# Mutating a nanobody against an HTH marR-type domain-containing protein

The target is an HTH marR-type domain-containing protein: MNSLNALQRTFTANLLTTGRQWRRVVDLALSSYGISEAAAAPLLWIGRLGGGVRQVVLATYVGIEGPSLVRLLDQLENMDLVIRKDDPTDRRAKGLWLTPEGEALAARMEDALDELRGNILANVAPADLEAAVRVLKAFEEFETWKAVAAEQEPEKVL

The starting nanobody, numbered sequentially along its chain, is: QVQLQESGGGLVQAGGSLRLSCAASGRTYINVAMGWFRQAPGKEREFVAAIVLSKGNTYDADSVKGRFAISRDNAKNTVYLQMNSLKPEDTAVYYCAAMVSYRNIRSPEYYDYWGQGTQVTVSS

Predicted structure:
């Protein structure tokens, strides 16, 4: 096994494990903000996407099944952190929006995550981090290529 | 470093159309989203439209929904804003912007790179 092949194997073998470790560390870091760890992800992604996101689209960013997402959104709505609003130009579309309280909470959690990233990556050279981002982009572009190759109709947010 | 260059602005009669272009160069692989913002005299810069580069999802401000459409050309690292049914209130400087880390796709403060802007003037 050559050294390049060994490095590729090490990277992909650890990718899933370190991804789960990242999720665990994030869950611990956010545990004091008054929502369940599971509900934090949809809250953050609604904020990141700027509101108006359809539930089916949100599920792809959060990485969970629709029924689980419905339950979490119900929790967030009961806490007055998320609301559903009609799209004035599309009768079948409901968008998910943060309330002012939801926006404030999401902002505090995003700041906490930035601090966490800084602590974990404190001794990582910027050039190494840039290289890692390029590697992850290669995985993302592979999926994009497959989607474009199959595409006849561009995906729209509904 | 990412550089953005807008083009396609100009003067157009109400009801007309324009297509704005924004070409990205440099380390474009770091961008997760690109968008268009506009600023009319005496007003704050406001969100117009954005596209998520990996998935192609698009987002429009309510004031332009149904009239404006954002799109991209992957091969050219370029995004477009098709502006139809233009109104005098659409008159503004239009800015292209790029985001490298998701925070709030509608908020200008979270966009990391900006173009110089291109003037769009809609006469009655």
């Amino acid at each position: 096994m050559n050294s390049l092949n060994a490095l590729q194997r090490t990277f992909t073998a650890n990718l899933l494990t370190t991804g789960r470790q990242w999720r665990r560390v994030v869950d611990l870091a956010l545990s004091s903000y008054g929502i369940s760890e599971a509900a934090a992800a949809p809250l953050l992604w609604i904020g990141r996407l700027g509101g108006g996101v359809r539930q089916v689209v949100l599920a792809t960013y959060v990485g969970i099944e629709g029924p689980s997402l419905v339950r979490l959104l119900d929790q967030l709505e009961n806490m007055d952190l998320v609301i559903r609003k009609d799209d004035p130009t599309d009768r079948r579309a409901k968008g998910l929006w943060l309330t002012p309280e939801g926006e404030a909470l999401a902002a505090r959690m995003e700041d906490a995550l930035d601090e966490l990233r800084g602590n974990i990556l404190a001794n990582v050279a910027p050039a190494d981090l840039e290289a890692a981002v390029r590697v992850l982009k290669a995985f993302e572009e592979f999926e994009t290529w497959k989607a474009v190759a199959a595409e006849q109709e561009p995906e729209k947010v509904l | 470093q990412v550089q953005l260059q807008e083009s396609g602005g100009g003067l157009v009669q109400a009801g007309g159309s324009l297509r704005l272009s924004c070409a990205a160069s440099g380390r474009t692989y770091i961008n997760v989203a690109m968008g268009w913002f506009r600023q009319a005299p005496g007003k704050e810069r406001e969100f117009v439209a954005a596209i998520v580069l990996s998935k192609g999802n698009t987002y429009d401000a309510d004031s332009v929904k149904g009239r404006f459409a954002i799109s991209r050309d992957n091969a050219k690292n370029t995004v477009y804003l098709q502006m139809n049914s233009l109104k005098p209130e659409d008159t503004a400087v239009y800015y292209c912007a790029a985001m490298v880390s998701y925070r709030n796709i509608r908020s200008p403060e979270y966009y990391d790179y900006w173009g110089q802007g291109t003037q769009v003037t809609v006469s009655s």

All structures and effects on binding here are computed predictions about the interface, not measurements.

## Trial 1: S54D and Y102N

S54D replaces a CDR2 serine that hydrogen-bonds to target Glu140, and Y102N a CDR3 tyrosine lying against target Trp45 and Arg48. The binder bearing both is predicted to engage the target far less tightly than the parent sequence does, so both mutations are dropped.

The variant cannot be placed reliably on the target. Aspartate may repel Glu140, and asparagine lacks the ring's broad packing surface.

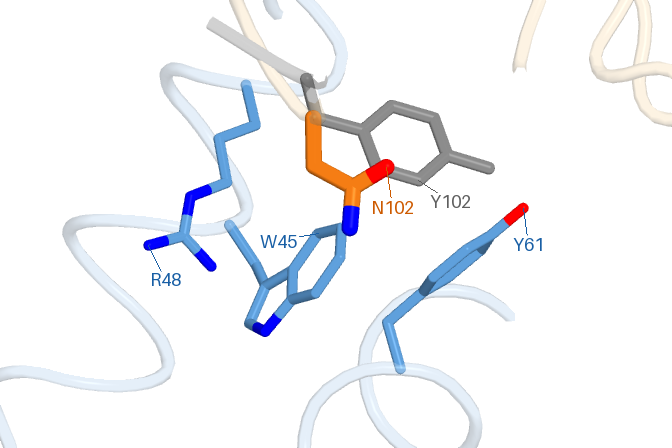
Y102N overlaid on the parent's pose, with the old side chain gray, the new one orange, and target Trp45, Arg48 and Tyr61 blue. Here and below, any dashes link polar atoms that lie close in one sampled model; the text counts only contacts that most of the models share.

## Trial 2: Y59K and R103D

Binder Tyr59 in CDR2 grazes target Leu49, Gly51 and Val57. Arg103 in CDR3 forms salt bridges with target Asp111 and Asp114, rests against Glu110 and pairs backbones with Arg48. Compared with the parent sequence, Y59K with R103D produces much looser predicted binding, and the parent stays.

No dependable pose emerges. Putting aspartate beside an acidic patch plausibly causes repulsion, although Y59K may contribute.

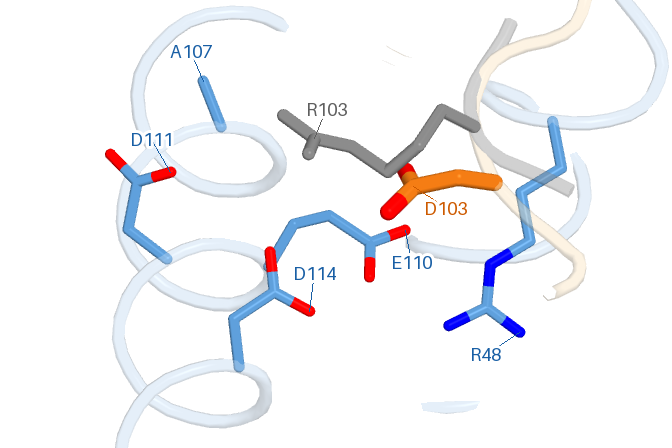
Binder mutation R103D with target Arg48, Glu110, Asp111 and Asp114.

## Trial 3: N31G and N104L

Binder Asn31 in CDR1 brushes target Lys137, and Asn104 in CDR3 lightly meets target Gly47, Arg48 and Gly50. Bottom line on N31G with N104L: far poorer predicted binding, so neither is kept.

The variant's placement is uncertain, and such light original contacts do not explain the loss. Altered loop shape is one possibility.

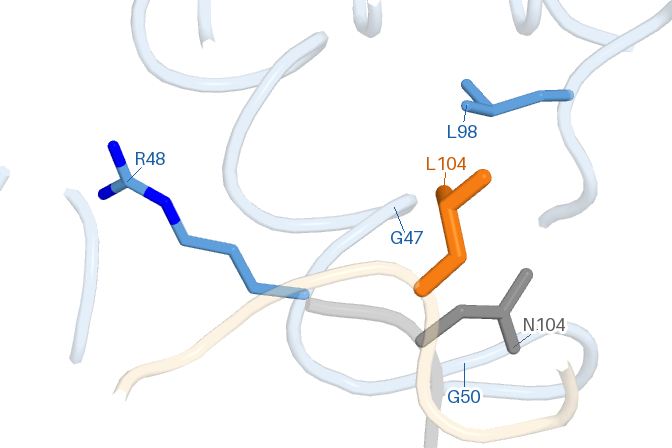
Binder mutation N104L with target Gly47, Arg48, Gly50 and Leu98.

## Trial 4: N57S and R103Q

N57S shortens a CDR2 residue that hydrogen-bonds to target Tyr61, while R103Q removes the charge facing target Asp111 and Asp114. This binder is expected to hold the target much less tightly than the parent sequence does and is discarded.

Its contacts cannot be read with confidence. Glutamine cannot form salt bridges, and serine may fall short of Tyr61.

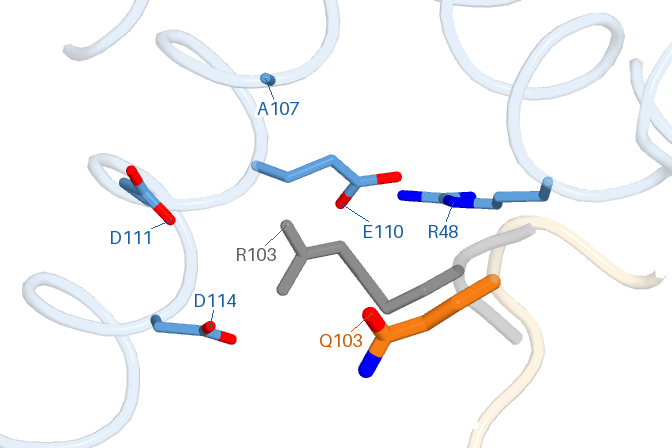
R103Q overlaid on the parent's pose, with target Arg48, Glu110, Asp111 and Asp114.

## Trial 5: S54G and N57D

These CDR2 mutations replace the hydrogen-bond partners of target Glu140 and Tyr61, respectively. Against the parent sequence, S54G with N57D produces tighter predicted binding, and the variant becomes the parent.

Binder Asp57 keeps the bond to target Tyr61 and also packs against it, while binder Gly54 only skims target Glu140. Binder Tyr29 gains contact with target Val133 but loses its hydrogen bond to Arg134, and binder Arg106 loses its bond to the target's Gly50 backbone. A closer fit at Tyr61 may outweigh these losses, though neither mutation is tested alone.

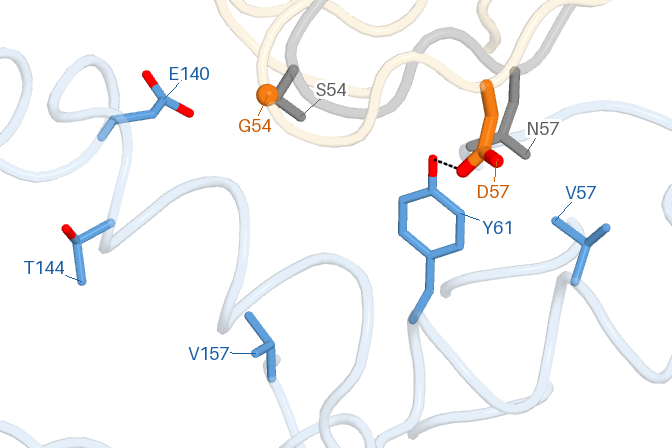
Binder mutations N57D and S54G with target Val57, Tyr61, Glu140 and Thr144.

## Trial 6: N31D and R106L

Binder Asn31 grazes target Lys137, while Arg106 in CDR3 lies on target Gly50 and hydrogen-bonds to the Gly51 backbone. Bottom line on N31D with R106L: predicted binding is essentially unaffected, and the parent sequence stays.

Binder Asp31 makes no lasting contact, and Leu106 still covers target Gly50. Leucine may stand in for the aliphatic stem of arginine, suggesting that the hydrogen bond is dispensable here.

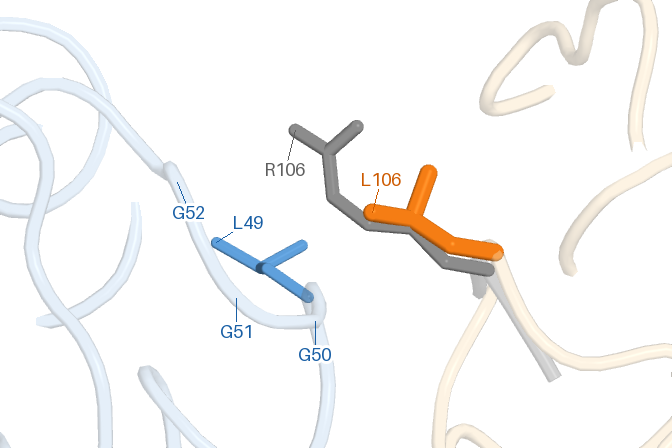
Binder mutation R106L with target Leu49, Gly50, Gly51 and Gly52.

## Trial 7: N31R and Y102T

N31R places a positive charge near target Lys137, and Y102T removes the ring that meets target Trp45 and Arg48. The binder bearing them is predicted to engage far less tightly than the parent sequence, which is retained.

No trustworthy pose results. As in trial 1, a small polar residue may be unable to replace the tyrosine's packing, but repulsion from Lys137 is also possible.

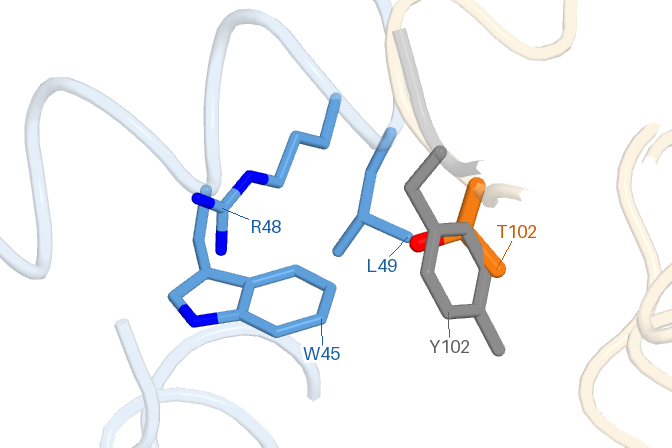
Y102T overlaid on the parent's pose, with target Trp45, Arg48 and Leu49.

## Trial 8: R27H and Y29H

In CDR1, Arg27 forms a salt bridge with target Glu130. Binder Tyr29 hydrogen-bonds to the same glutamate and leans on target Val133 and Arg134. Compared with the parent sequence, R27H with Y29H produces roughly equivalent predicted binding and is not adopted.

Binder His27 contacts and hydrogen-bonds to Glu130, and binder His29 preserves the packing. Histidine, being both polar and aromatic, seems able to cover much of each role.

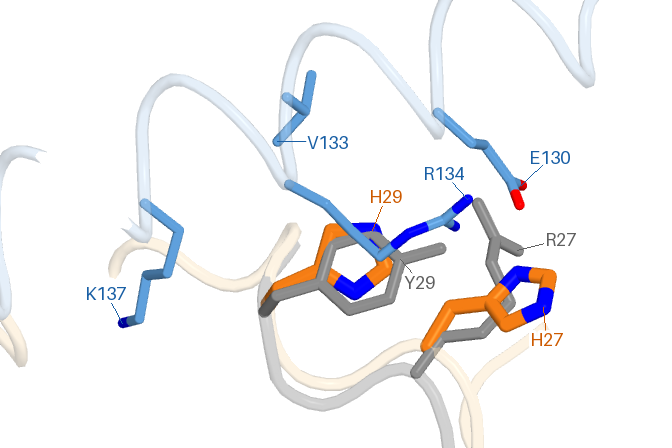
Binder mutations Y29H and R27H with target Glu130, Val133, Arg134 and Lys137.

## Trial 9: K55E and R103Y

In this parent, Lys55 of CDR2 sits against target Tyr61, and binder Arg103 against target Glu110. Bottom line on K55E with R103Y: much poorer predicted binding, and both are dropped.

The binding geometry is unresolved. Losing a positive charge near the acidic patch may again matter, though the charge reversal in CDR2 cannot be separated from it.

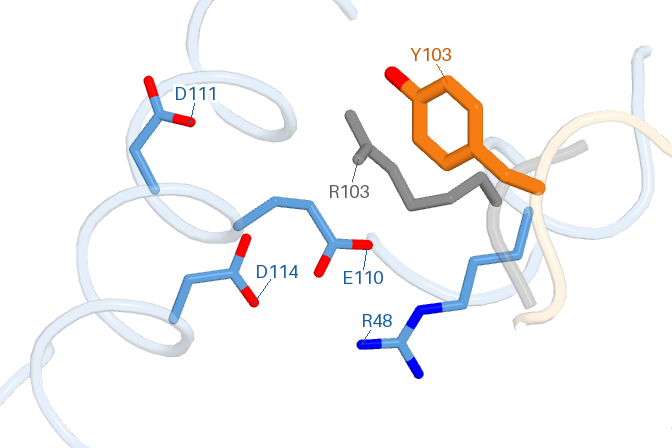
Binder mutation R103Y with target Arg48, Glu110, Asp111 and Asp114.

## Trial 10: R27H and V52L

R27H replaces the salt-bridge partner of target Glu130, and V52L enlarges a CDR2 valine touching target Tyr61. The resulting binder is modelled as engaging far less tightly than the parent sequence and is set aside.

It has no reliable placement. R27H is tolerated alongside Y29H in trial 8, so suspicion falls on leucine crowding Tyr61, although V52L is not isolated.

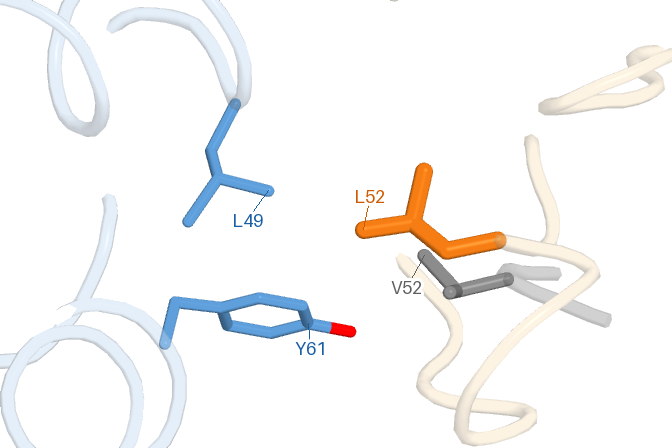
Binder mutation V52L with target Leu49 and Tyr61.

## Trial 11: D57L and R103Q

Binder Asp57 touches and hydrogen-bonds to target Tyr61, while binder Arg103 contacts target Glu110. Relative to the parent sequence, D57L with R103Q produces far looser predicted binding, so the parent stays.

The new contacts are uncertain. Leucine's side chain cannot hydrogen-bond, and every Arg103 replacement accompanies a large loss, which suggests that the arginine matters despite never being changed alone.

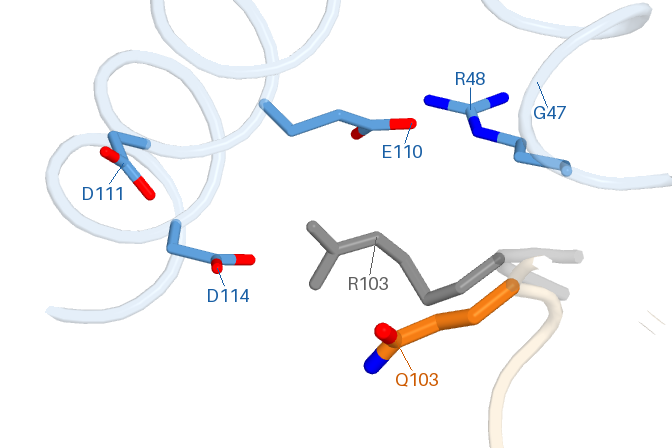
Binder mutation R103Q with target Gly47, Arg48, Glu110, Asp111 and Asp114.

## Trial 12: N31L and G54S

N31L replaces the asparagine grazing target Lys137, and G54S restores serine where glycine skims target Glu140. Bottom line on the pair: improved predicted binding, making this the parent sequence.

Binder Leu31 still only brushes Lys137. Binder Ser54 settles against Glu140 and adds a backbone hydrogen bond with target Thr144. Those contacts may explain the gain, though leucine could contribute, and they hint that glycine was not needed for the improvement in trial 5.

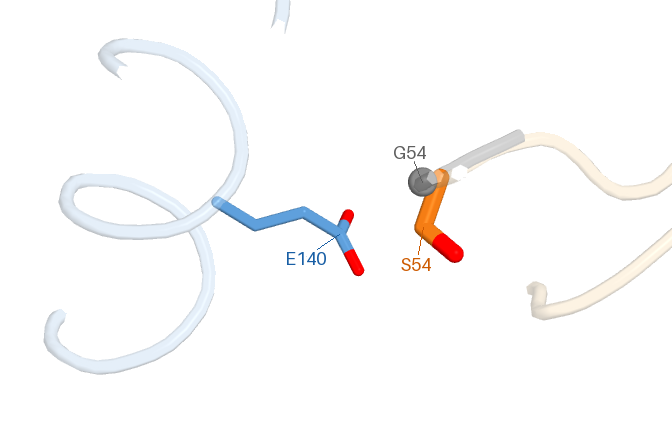
Binder mutation G54S with target Glu140.

## Trial 13: K55L and S107R

Binder Lys55 rests on target Tyr61, while Ser107 in CDR3 has no persistent target contact. The binder bearing K55L and S107R is predicted to engage more tightly than the parent sequence does, and takes its place.

Binder Leu55 spans target Thr60 and Tyr61, and binder Asp57 gains contact with target Val57. Leucine probably suits this largely nonpolar helix face. Binder Arg107 finds no stable partner on the target, but an indirect contribution remains possible.

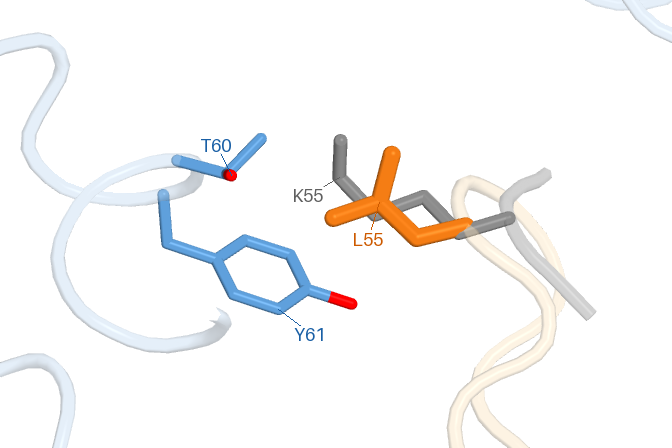
Binder mutation K55L with target Thr60 and Tyr61.

## Trial 14: N104P and P108E

In CDR3, Asn104 lightly meets target Gly47, Arg48 and Gly50, whereas binder Pro108 makes no consistent contact. Compared with the parent sequence, N104P with P108E produces looser predicted binding and is not kept.

Binder Pro104 grazes only Gly47 and Arg48, binder Glu108 stays unengaged, and binder Ser54 gains a hydrogen bond to target Tyr61. These contacts explain little; adding one proline and removing another may disturb the loop.

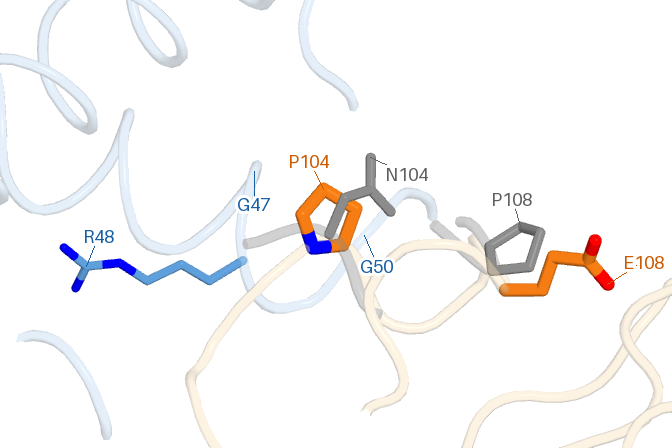
Binder mutations N104P and P108E with target Gly47, Arg48 and Gly50.

## Trial 15: D57I and R106F

Binder Asp57 contacts target Val57 and Tyr61, hydrogen-bonding to the latter. Binder Arg106 now bonds to the backbone of target Gly50 and Gly51 and lies against Gly50 and Trp97. Bottom line on D57I with R106F: far poorer predicted binding, leaving the parent sequence in place.

Binder Ile57 retains only target Val57, and binder Phe106 covers the glycines without hydrogen bonds. Binder Ile105 loses its backbone bond to target Arg48. New hydrogen bonds from binder Leu31 and Ser54, to target Lys137 and Tyr61 respectively, apparently do not compensate.

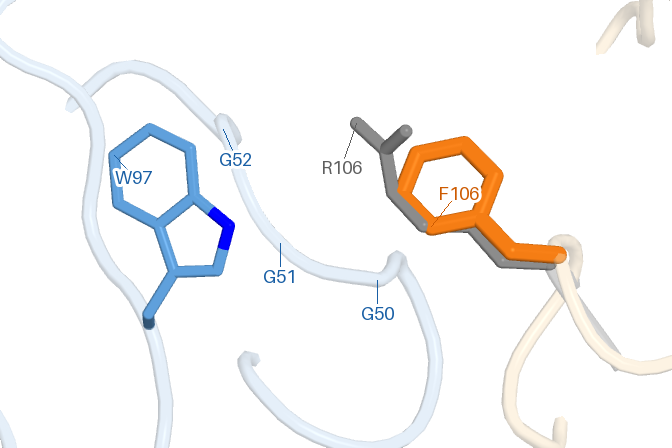
Binder mutation R106F with target Gly50, Gly51, Gly52 and Trp97.

## Trial 16: L53M and R106Y

L53M alters a CDR2 leucine brushing target Glu140, and R106Y replaces the arginine at target Gly50, Gly51 and Trp97. This binder is expected to engage much less tightly than the parent sequence and is dropped.

Binder Met53 skims target Lys137 and Glu140. Binder Tyr106 covers both glycines and bonds to Gly51 but misses Trp97. Although binder Asn104 gains a backbone bond to target Gly47, binder Leu55 loses target Thr60 and binder Asp57 its bond to target Tyr61. A rigid ring may shift how the binder sits.

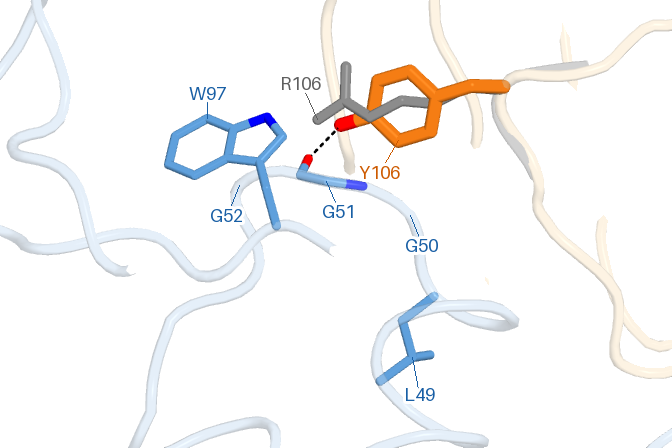
Binder mutation R106Y with target Leu49, Gly50, Gly51, Gly52 and Trp97.

## Trial 17: V52F and I105D

Binder Val52 touches target Tyr61, while Ile105 in CDR3 rests on target Leu49 and pairs backbones with Arg48. Against the parent sequence, V52F with I105D produces looser predicted binding, and the parent stays.

Binder Phe52 meets Leu49, which binder Asp105 only grazes, and the backbone pairing is gone. Binder Tyr102 gains target Leu49 and Tyr61, but binder Asp57 stops packing against Tyr61 and binder Arg106 releases target Gly50. Aspartate probably suits this nonpolar spot poorly, and phenylalanine may displace its neighbours.

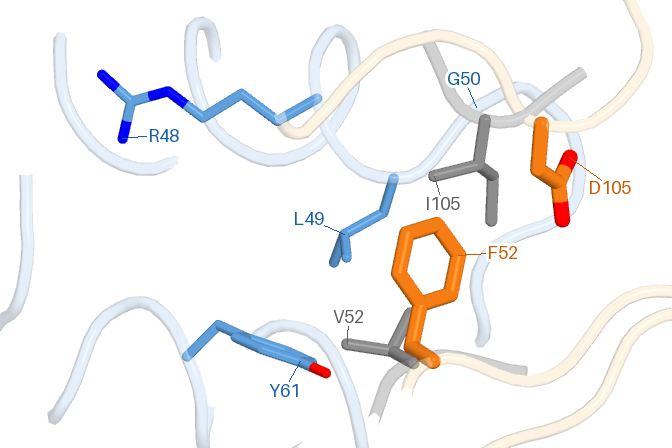
Binder mutations V52F and I105D with target Arg48, Leu49, Gly50 and Tyr61.

## N31L, K55L, N57D and S107R together

The best design comes from trial 13 and carries these mutations, with binder Ser54 restored. Its interface is modelled with confidence, and its predicted binding is far better than the starting nanobody's.

Final sequence: QVQLQESGGGLVQAGGSLRLSCAASGRTYILVAMGWFRQAPGKEREFVAAIVLSLGDTYDADSVKGRFAISRDNAKNTVYLQMNSLKPEDTAVYYCAAMVSYRNIRRPEYYDYWGQGTQVTVSS

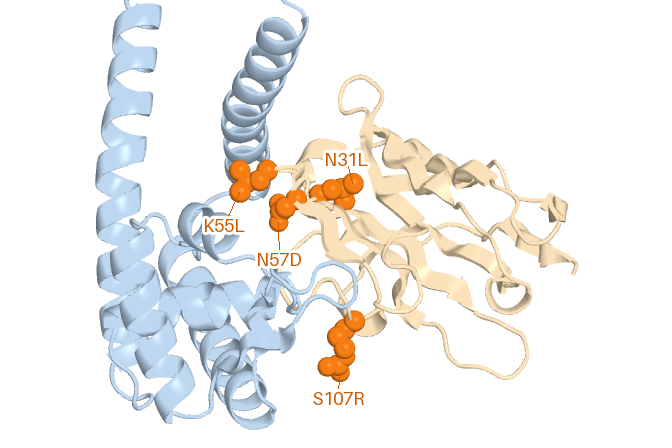
The whole final complex, with the target pale blue, the binder pale orange and side chains that differ from the start as orange spheres.

## What this target wants from a binder

Because mutations come in pairs, preferences at single positions are inferences. In CDR3, the predictions favor aromatic Tyr102 against target Trp45 and Arg48, and hydrophobic Ile105 against target Leu49. They also favor keeping binder Arg103, which starts at the acidic patch, although it is not among the final model's main contacts. At binder position 106, arginine suits the target's glycine loop and leucine appears tolerated.

In CDR2, they favor compact Val52, nonpolar Leu55 and hydrogen-bonding Asp57 around target Tyr61, with binder Ser54 near target Glu140. CDR1 appears more permissive, with a polar partner for target Glu130 at position 27 and a ring at position 29 against target Val133 and Arg134.

The predictions disfavor binders that replace Arg103 or carry small polar residues at 102, aromatic rings at 106, aliphatic residues at 57, extra bulk at 52, aspartate at 105, or leucine or proline at 104.